# Design review: a minibinder for small ribosomal subunit protein bS20

Target, bS20 from Bdellovibrionota (possibly a single domain): MANHKSAKKRAKQSIVRNERNTARKSGVKSAIKKLRTAITEGNKQTAGELLVNAQRLLARLAKTGVIKHNAAARKTSRLADAVNKL

Starting binder, 80 residues: HEEEAAEAKRLSDLAEIRRSGRRLVRAARRLMRRLGKRRAGPYVRKARRFRRKARRASTSKEARQLIVEADELADEIADA

Predicted starting complex, target first:
Amino acid sequence: MANHKSAKKRAKQSIVRNERNTARKSGVKSAIKKLRTAITEGNKQTAGELLVNAQRLLARLAKTGVIKHNAAARKTSRLADAVNKL
Amino acid sequence: HEEEAAEAKRLSDLAEIRRSGRRLVRAARRLMRRLGKRRAGPYVRKARRFRRKARRASTSKEARQLIVEADELADEIADA
């Protein structure tokens, strides 16, 4: 009985954290989509600029614990390889 | 000399996307062992389709498109 307010507070905090993590993931997905488009078009200058931004955002996701560091590193390496091949 | 270097680079790029195709099939099969055929079957089919495309590719534009497709599929498998 005494934990009713605590349980409600924990549920609300979980919802807020989930929404924030979803927004961060969505922003990174958008940045990667733009980068993928530039790679497909063969636009090396634009892809290089977008790669820097995508790397920064992936690093932030890993630093804040949203994704694992080695997952961010693998993703970054794949995208960098693709841009270098242009 | 320069023509041979460009051909070597093209062949190297094609070899890499073929390796990516094999890696994606293995990753999708690992996913199937974890999640079962219903959940992971579509990813195995996608990975095998990618591997077929990678084996038939012959141009730099095809290689760029396949690199992007491989990256997308790797994300889908990781997120599944």

The site was largely helical and had two chemical faces. On the basic side, target Arg36, Lys75 and Arg78 formed salt bridges with Asp71 and Asp75 of the binder's third helix. Earlier in that helix, binder Arg64, Gln65, Ile67 and Val68 covered a less polar patch comprising target Ile39, Thr40, Gly42, Ala82 and Leu86.

All structures and binding outcomes here were computed, not measured. Each trial changed the binder and was compared with the baseline, the best design up to that point.

## 1. Positions 72 and 75

With glutamate 72 changed to aspartate and aspartate 75 to glutamine, the binder was predicted to bind less avidly. Binder Glu72 had rested against target Arg36, while Asp75 had paired with the basic cluster. Shortening one acid and neutralizing the other plausibly weakened that match, although the variant could not be placed reliably.

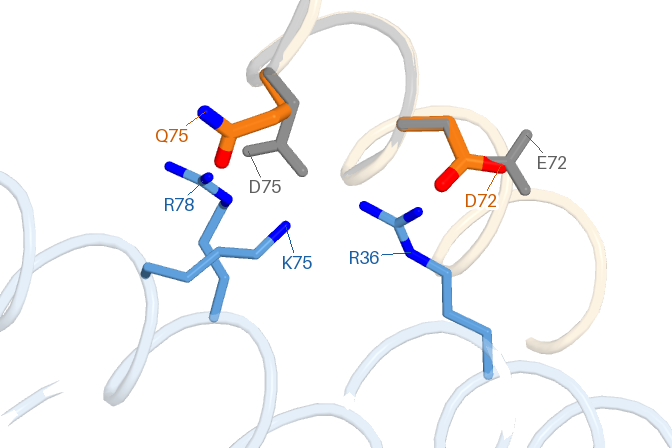
Aspartate 75 to glutamine and glutamate 72 to aspartate, overlaid on the earlier pose, with old side chains gray, new ones orange and target Arg36, Lys75 and Arg78 blue. In every panel, a dashed line is a polar contact in that particular model; the description keeps to bonds found in a majority of the models.

## 2. Positions 64 and 71

Changing arginine 64 to asparagine and aspartate 71 to phenylalanine was a predicted loss for binding. Binder Arg64 had reached target Gly42 and Leu86, and Asp71 had engaged the basic cluster. The new contacts were uncertain, but lost reach or lost charge could have been responsible.

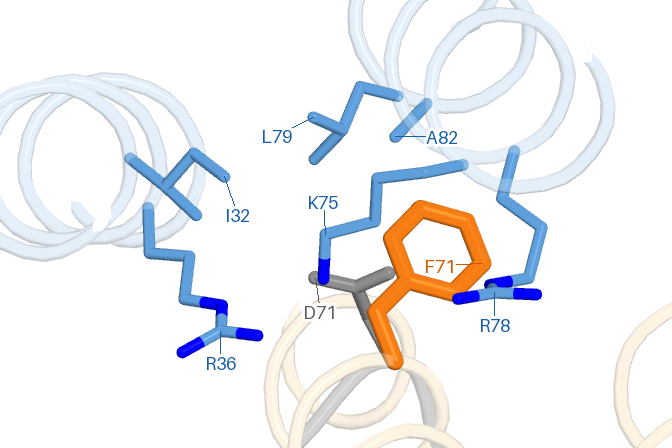
Aspartate 71 to phenylalanine, overlaid on the earlier pose near target Arg36, Lys75, Arg78 and Leu79.

## 3. Positions 16, 64 and 67

With glutamate 16 to tyrosine, arginine 64 to tryptophan and isoleucine 67 to glutamine in place, the modeled binder underperformed the baseline. No dependable pose emerged. Binder Glu16 had only grazed target Lys85, so disturbed packing seemed likelier, either around target Gly42 and Leu86 or where binder Ile67 had covered target Ala82.

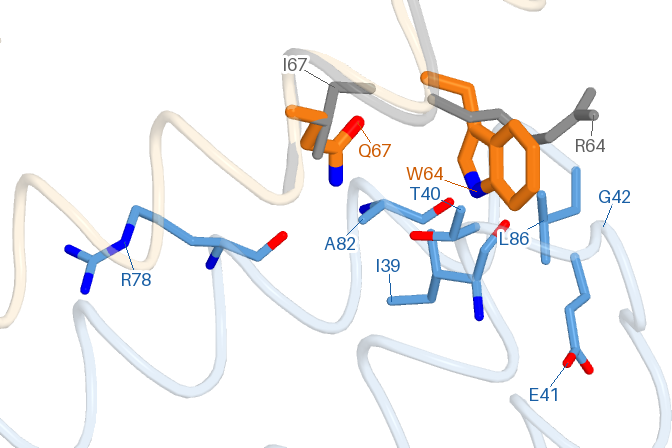
Arginine 64 to tryptophan and isoleucine 67 to glutamine, overlaid on the earlier pose near target Gly42, Ala82 and Leu86.

## 4. Positions 71 and 72

The computed outcome of aspartate 71 to glutamine and glutamate 72 to tryptophan was a loss of binding. Both binder acids had contacted target Arg36. Their replacements could not be located confidently, but removing negative charge beside so basic a surface may have been costly.

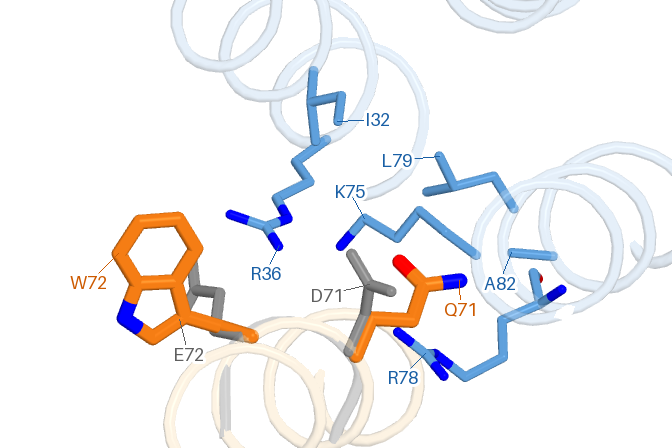
Aspartate 71 to glutamine and glutamate 72 to tryptophan, overlaid on the earlier pose near target Arg36, Lys75 and Arg78.

## 5. Positions 72, 74 and 79

After glutamate 72 to tyrosine, alanine 74 to asparagine and aspartate 79 to leucine, predicted affinity sank below the baseline. Binder Glu72 had lain against target Arg36, while binder Ala74 and Asp79 had brushed target Arg78 and Lys29, respectively. The pose was unresolved, and reduced negative charge was again a possible cause.

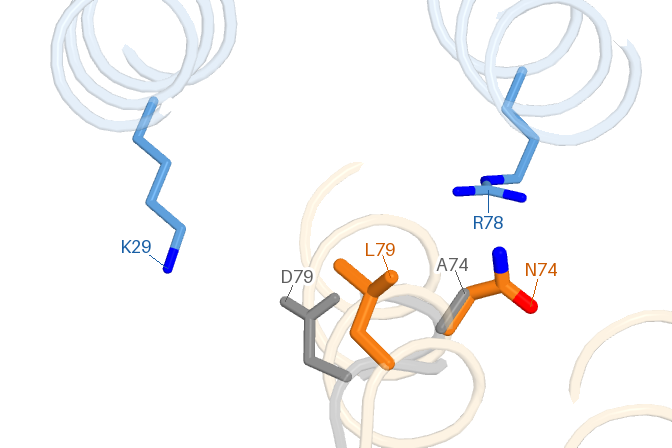
Aspartate 79 to leucine and alanine 74 to asparagine, overlaid on the earlier pose near target Lys29 and Arg78.

## 6. Positions 16 and 78

With glutamate 16 changed to serine and alanine 78 to aspartate, the binder was expected to bind more avidly. Binder Ser16, in the first helix, hydrogen-bonded to target Lys85. Where alanine had made no steady contact, binder Asp78 formed salt bridges with target Arg74 and Arg78, extending the acidic stripe. Binder Asp71 traded target Lys75 for packing against Leu79, and binder Ala74 settled against target Arg78. Either change could have helped, and both entered the baseline.

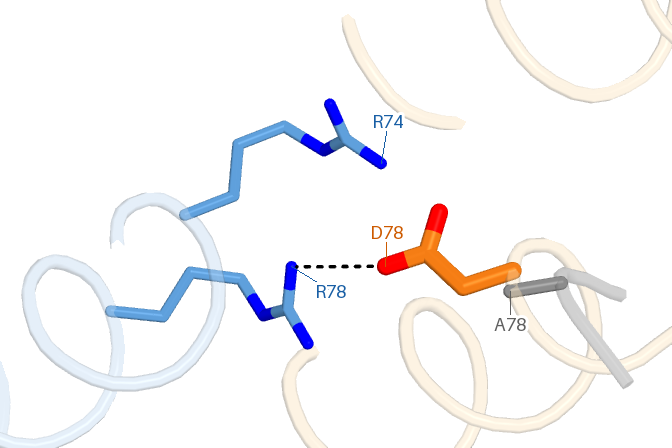
Alanine 78 to aspartate, with target Arg74 and Arg78.

## 7. Positions 9 and 78

Changing lysine 9 to asparagine and aspartate 78 to glutamine was a loss for modeled binding. Binder Lys9 had hydrogen-bonded to the backbone of target Lys85, and binder Asp78 had paired with target Arg74 and Arg78. The variant's placement was uncertain, but asparagine offered less reach and glutamine no charge.

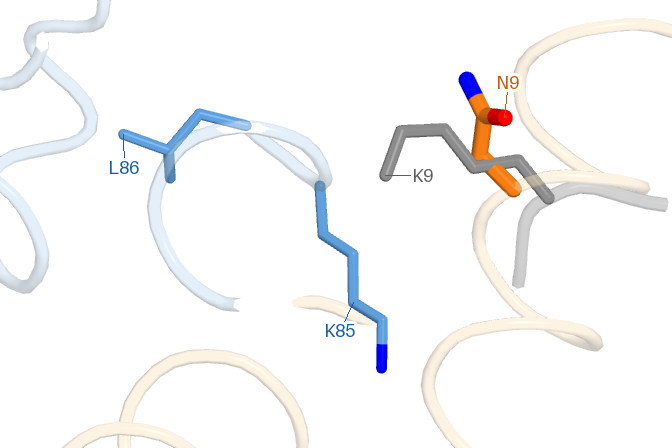
Lysine 9 to asparagine, overlaid on the earlier pose near target Lys85 and Leu86.

## 8. Positions 67 and 74

Carrying isoleucine 67 to tyrosine and alanine 74 to glutamine, the binder fell short of the baseline in prediction. Binder Tyr67 kept target Ala82 and added Lys85, while binder Gln74 still met target Arg78. Although binder Asp71 regained target Lys75, it left Leu79, and the links from binder Ser16 to target Lys85 and binder Asp78 to target Arg74 disappeared. The larger side chains may have displaced their neighbors.

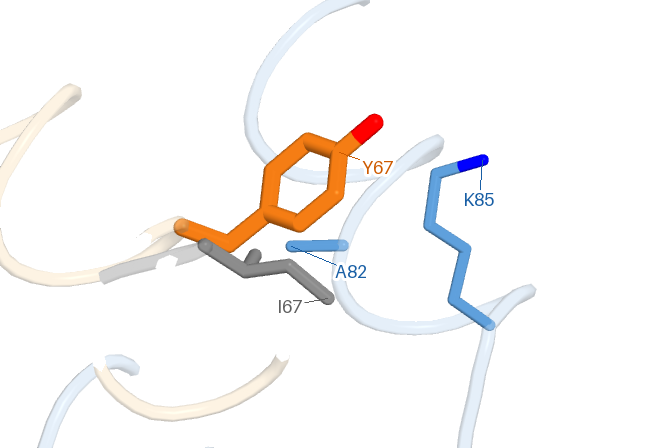
Isoleucine 67 to tyrosine, with target Ala82 and Lys85.

## 9. Positions 9, 67 and 78

The predicted outcome of lysine 9 to glutamine, isoleucine 67 to histidine and aspartate 78 to glutamine was a large loss of binding. The original residues had held the target's Lys85 backbone, Ala82, and Arg74 and Arg78, respectively. No trustworthy pose remained, perhaps because separate parts of the interface were disturbed together.

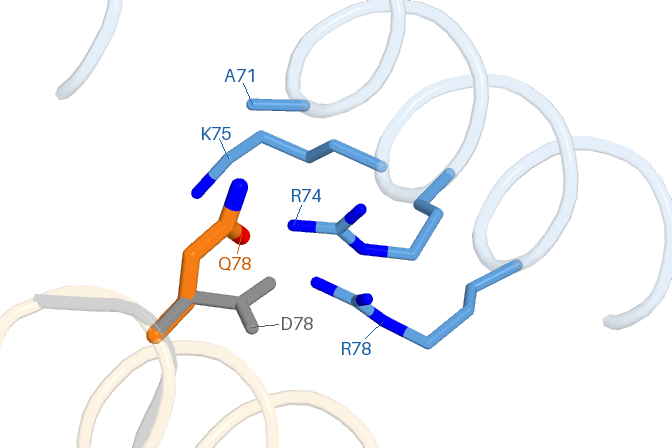
Aspartate 78 to glutamine, overlaid on the earlier pose near target Arg74, Lys75 and Arg78.

## 10. Positions 29 and 68

With arginine 29 to lysine and valine 68 to isoleucine, computed affinity sank far below the baseline. Binder Arg29 had made no stable contact, whereas Val68 had nestled against target Arg36 and Ile39. That space may have been too tight for isoleucine, though the change was not isolated and the new pose was unreliable.

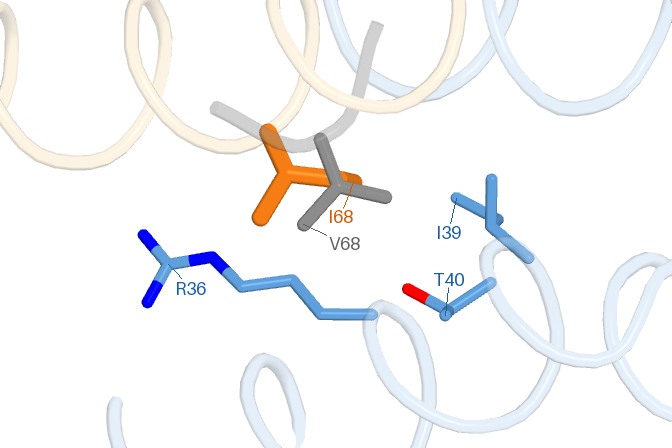
Valine 68 to isoleucine, with target Arg36, Ile39 and Thr40.

## 11. Positions 65 and 71

With glutamine 65 changed to valine and aspartate 71 to valine, the binder was predicted to bind far more avidly. Binder Gln65 no longer had a steady contact, and Val65 only skimmed target Thr40. Binder Val71 gave up salt bridges to target Arg36 and Arg78 but packed against Arg78 and Leu79, whose hydrocarbon portions plausibly suited it.

Elsewhere, binder Arg64 gained packing against target Thr40 and binder Asp79 paired with target Lys75, while binder Asp75 lost its bridge to target Arg36. Neither change could be credited alone, and both were carried forward.

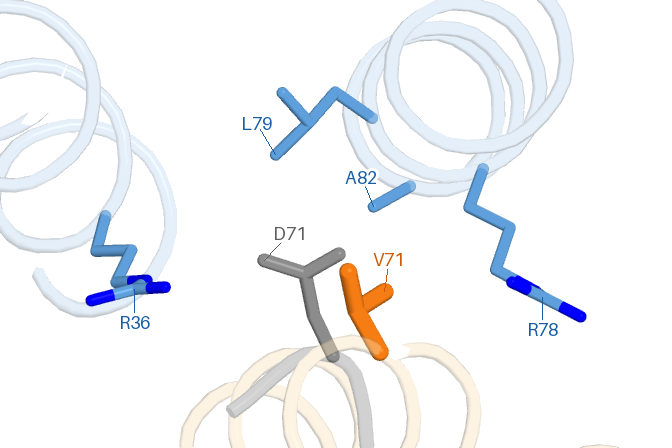
Aspartate 71 to valine, with target Arg36, Arg78, Leu79 and Ala82.

## 12. Positions 64 and 79

Changing arginine 64 to leucine and aspartate 79 to serine was a heavy predicted loss for binding. Binder Arg64 had hydrogen-bonded to the backbone of target Thr40, and binder Asp79 had formed a salt bridge with target Lys75. Neither replacement could reproduce its predecessor's interaction, which may explain why no convincing pose appeared.

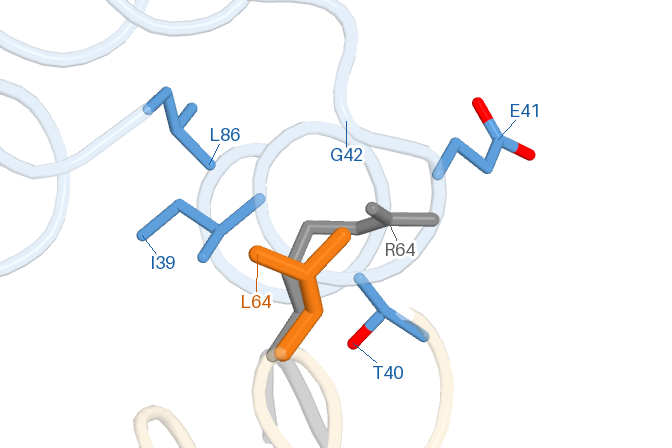
Arginine 64 to leucine, overlaid on the earlier pose near target Thr40, Gly42 and Leu86.

## 13. Positions 72 and 75

With glutamate 72 to asparagine and aspartate 75 to glutamate in place, the modeled binder greatly underperformed the baseline. Salt bridges had joined binder Glu72 to target Arg36, and binder Asp75 to target Lys75 and Arg78. The new geometry was unclear; lost charge at 72 or extra length at 75 could have spoiled the pairing.

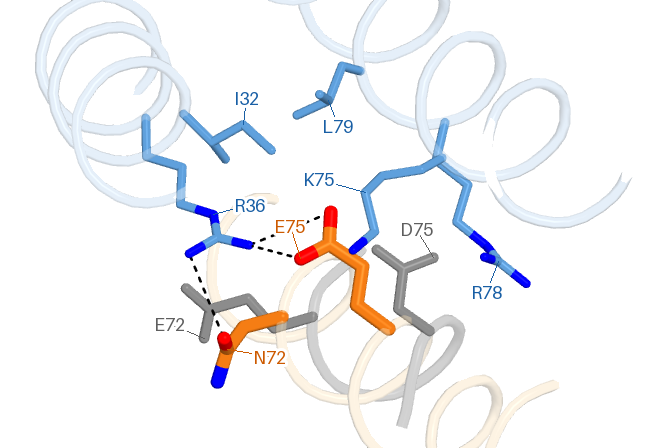
Aspartate 75 to glutamate and glutamate 72 to asparagine, with target Arg36, Lys75 and Arg78.

## 14. Positions 65 and 75

The computed outcome of valine 65 to leucine and aspartate 75 to tryptophan was a steep loss of binding. The pose shifted, with binder Leu65 against target Ile39 and Thr40, and binder Trp75 among target Lys25, Val28, Lys29, Leu58, Leu61 and Lys75. This broad packing apparently did not repay the loss of the binder's Asp75 salt bridges and its Ser16 and Arg64 hydrogen bonds.

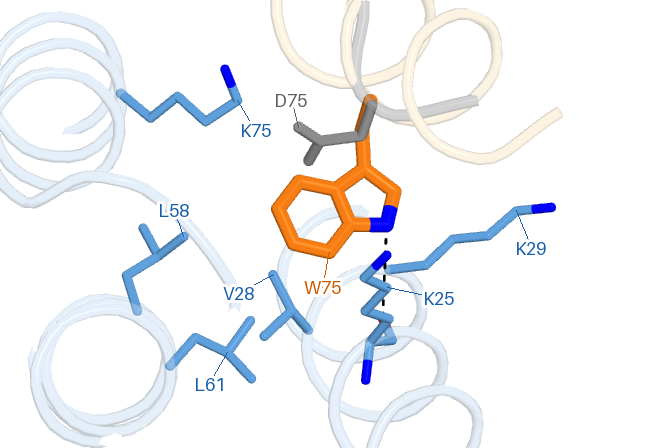
Aspartate 75 to tryptophan, with the old binder overlaid on the new pose near target Val28, Leu58, Leu61 and Lys75.

## 15. Positions 13, 25 and 71

After aspartate 13 to methionine, valine 25 to threonine and valine 71 to aspartate, predicted affinity rose above the baseline. Binder Met13 lightly touched target Lys85 and Leu86, position 25 still lacked a steady contact, and binder Asp71 exchanged valine's packing for a salt bridge with target Arg36, while binder Glu72 lost its own.

Binder Lys9 moved its hydrogen bond from the backbone of target Lys85 to that of Leu86, and binder Ser16 gained packing against target Lys85. A closer fit at the target's end may have contributed, but the contacts singled out no change. All three joined the baseline.

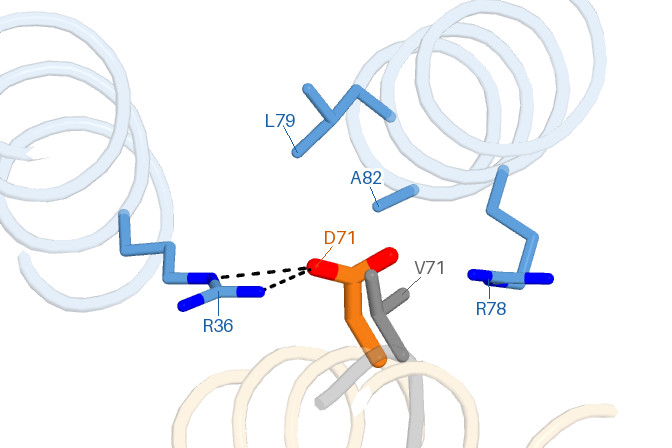
Valine 71 to aspartate, with target Arg36, Arg78, Leu79 and Ala82.

## 16. Positions 13, 59 and 67

With methionine 13 changed to glutamate, threonine 59 to serine and isoleucine 67 to alanine, the binder was expected to bind much less avidly. Binder Glu13 leaned on target Lys85, and binder loop position 59 stayed off the interface. Binder Ile67 had covered target Ala82 and Lys85, whereas alanine scarcely reached Ala82. Lost hydrophobic packing was a plausible cause, though not tested alone.

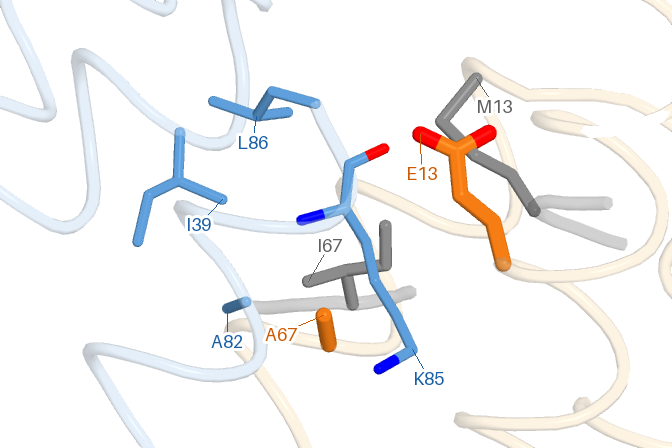
Isoleucine 67 to alanine and methionine 13 to glutamate, with target Ala82, Lys85 and Leu86.

## 17. Positions 61 and 64

Changing lysine 61 to asparagine and arginine 64 to tyrosine was a major loss for computed binding. Binder Lys61 had merely grazed target Thr40, but binder Arg64 had lain along target Ile39 through Gly42 and Leu86, bonding to the Thr40 backbone. A rigid ring may have been unable to follow that path, although the variant's pose was undetermined.

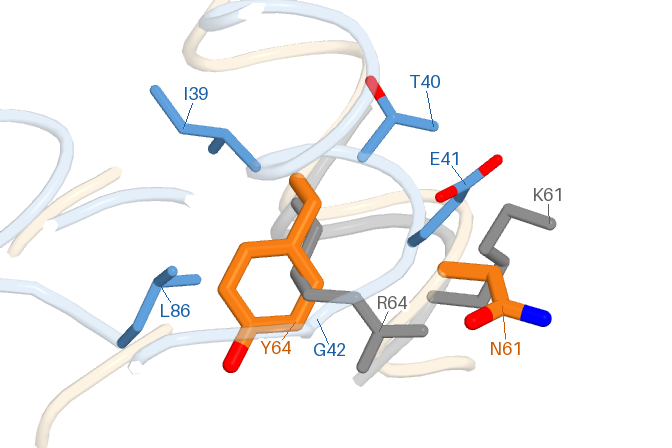
Arginine 64 to tyrosine and lysine 61 to asparagine, overlaid on the earlier pose near target Thr40, Gly42 and Leu86.

## 18. Positions 16, 64 and 72

With serine 16 to arginine, arginine 64 to isoleucine and glutamate 72 to leucine in place, the binder fell far behind the baseline in prediction. It adopted a different pose, with binder Ile64 against target Ala82 and Lys85, and binder Leu72 against target Lys75 and Arg78. Binder Arg16 put positive charge beside target Lys85, where serine had hydrogen-bonded. Both repulsion and the lost bond to target Thr40 may have hurt.

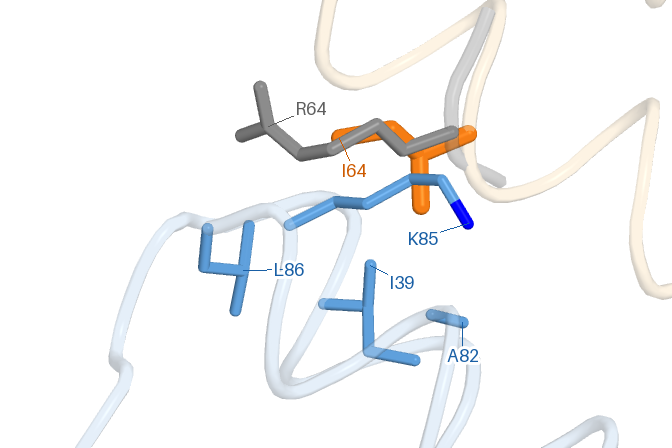
Arginine 64 to isoleucine, with the old binder overlaid on the new pose near target Ala82 and Lys85.

## The best design and what the target wanted

The best design came from trial 15, with predicted binding far above the start. It carried aspartate 13 to methionine, glutamate 16 to serine, valine 25 to threonine, glutamine 65 to valine and alanine 78 to aspartate.

Final binder: HEEEAAEAKRLSMLASIRRSGRRLTRAARRLMRRLGKRRAGPYVRKARRFRRKARRASTSKEARVLIVEADELADEIDDA

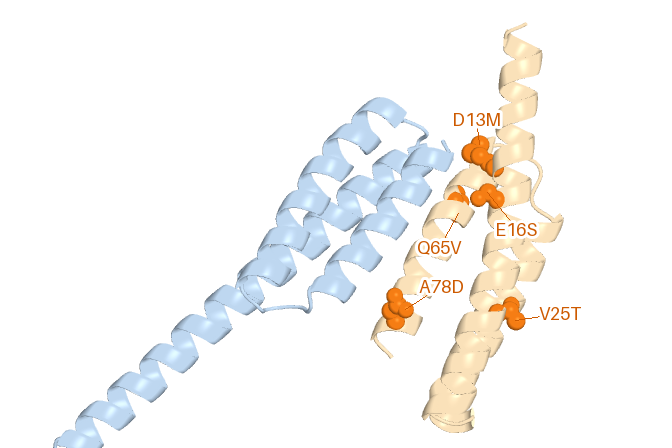
The final complex, with the target pale blue, the binder pale orange and side chains differing from the start as orange spheres.

Because changes always came in groups, preferences at single positions remained inferences. The predictions favored an acidic stripe on the binder's third helix, with Glu72, Asp75, Asp78 and Asp79 facing target Arg36, Arg74, Lys75 and Arg78. Binder position 71 accommodated either aspartate for charge pairing or valine for packing, while variants with phenylalanine or glutamine there fared worse.

Beside that stripe, they favored binder Arg64 reaching the backbone of target Thr40, binder Ile67 over target Ala82, and compact binder Val68 against target Arg36 and Ile39. From the first helix, binder Lys9 and Ser16 supplied hydrogen bonds to target Leu86 and Lys85. The predictions argued against stripping acids from the stripe, replacing binder Arg64, resizing the hydrophobic residues at binder positions 67 and 68, and placing a positive side chain at binder position 16, next to target Lys85.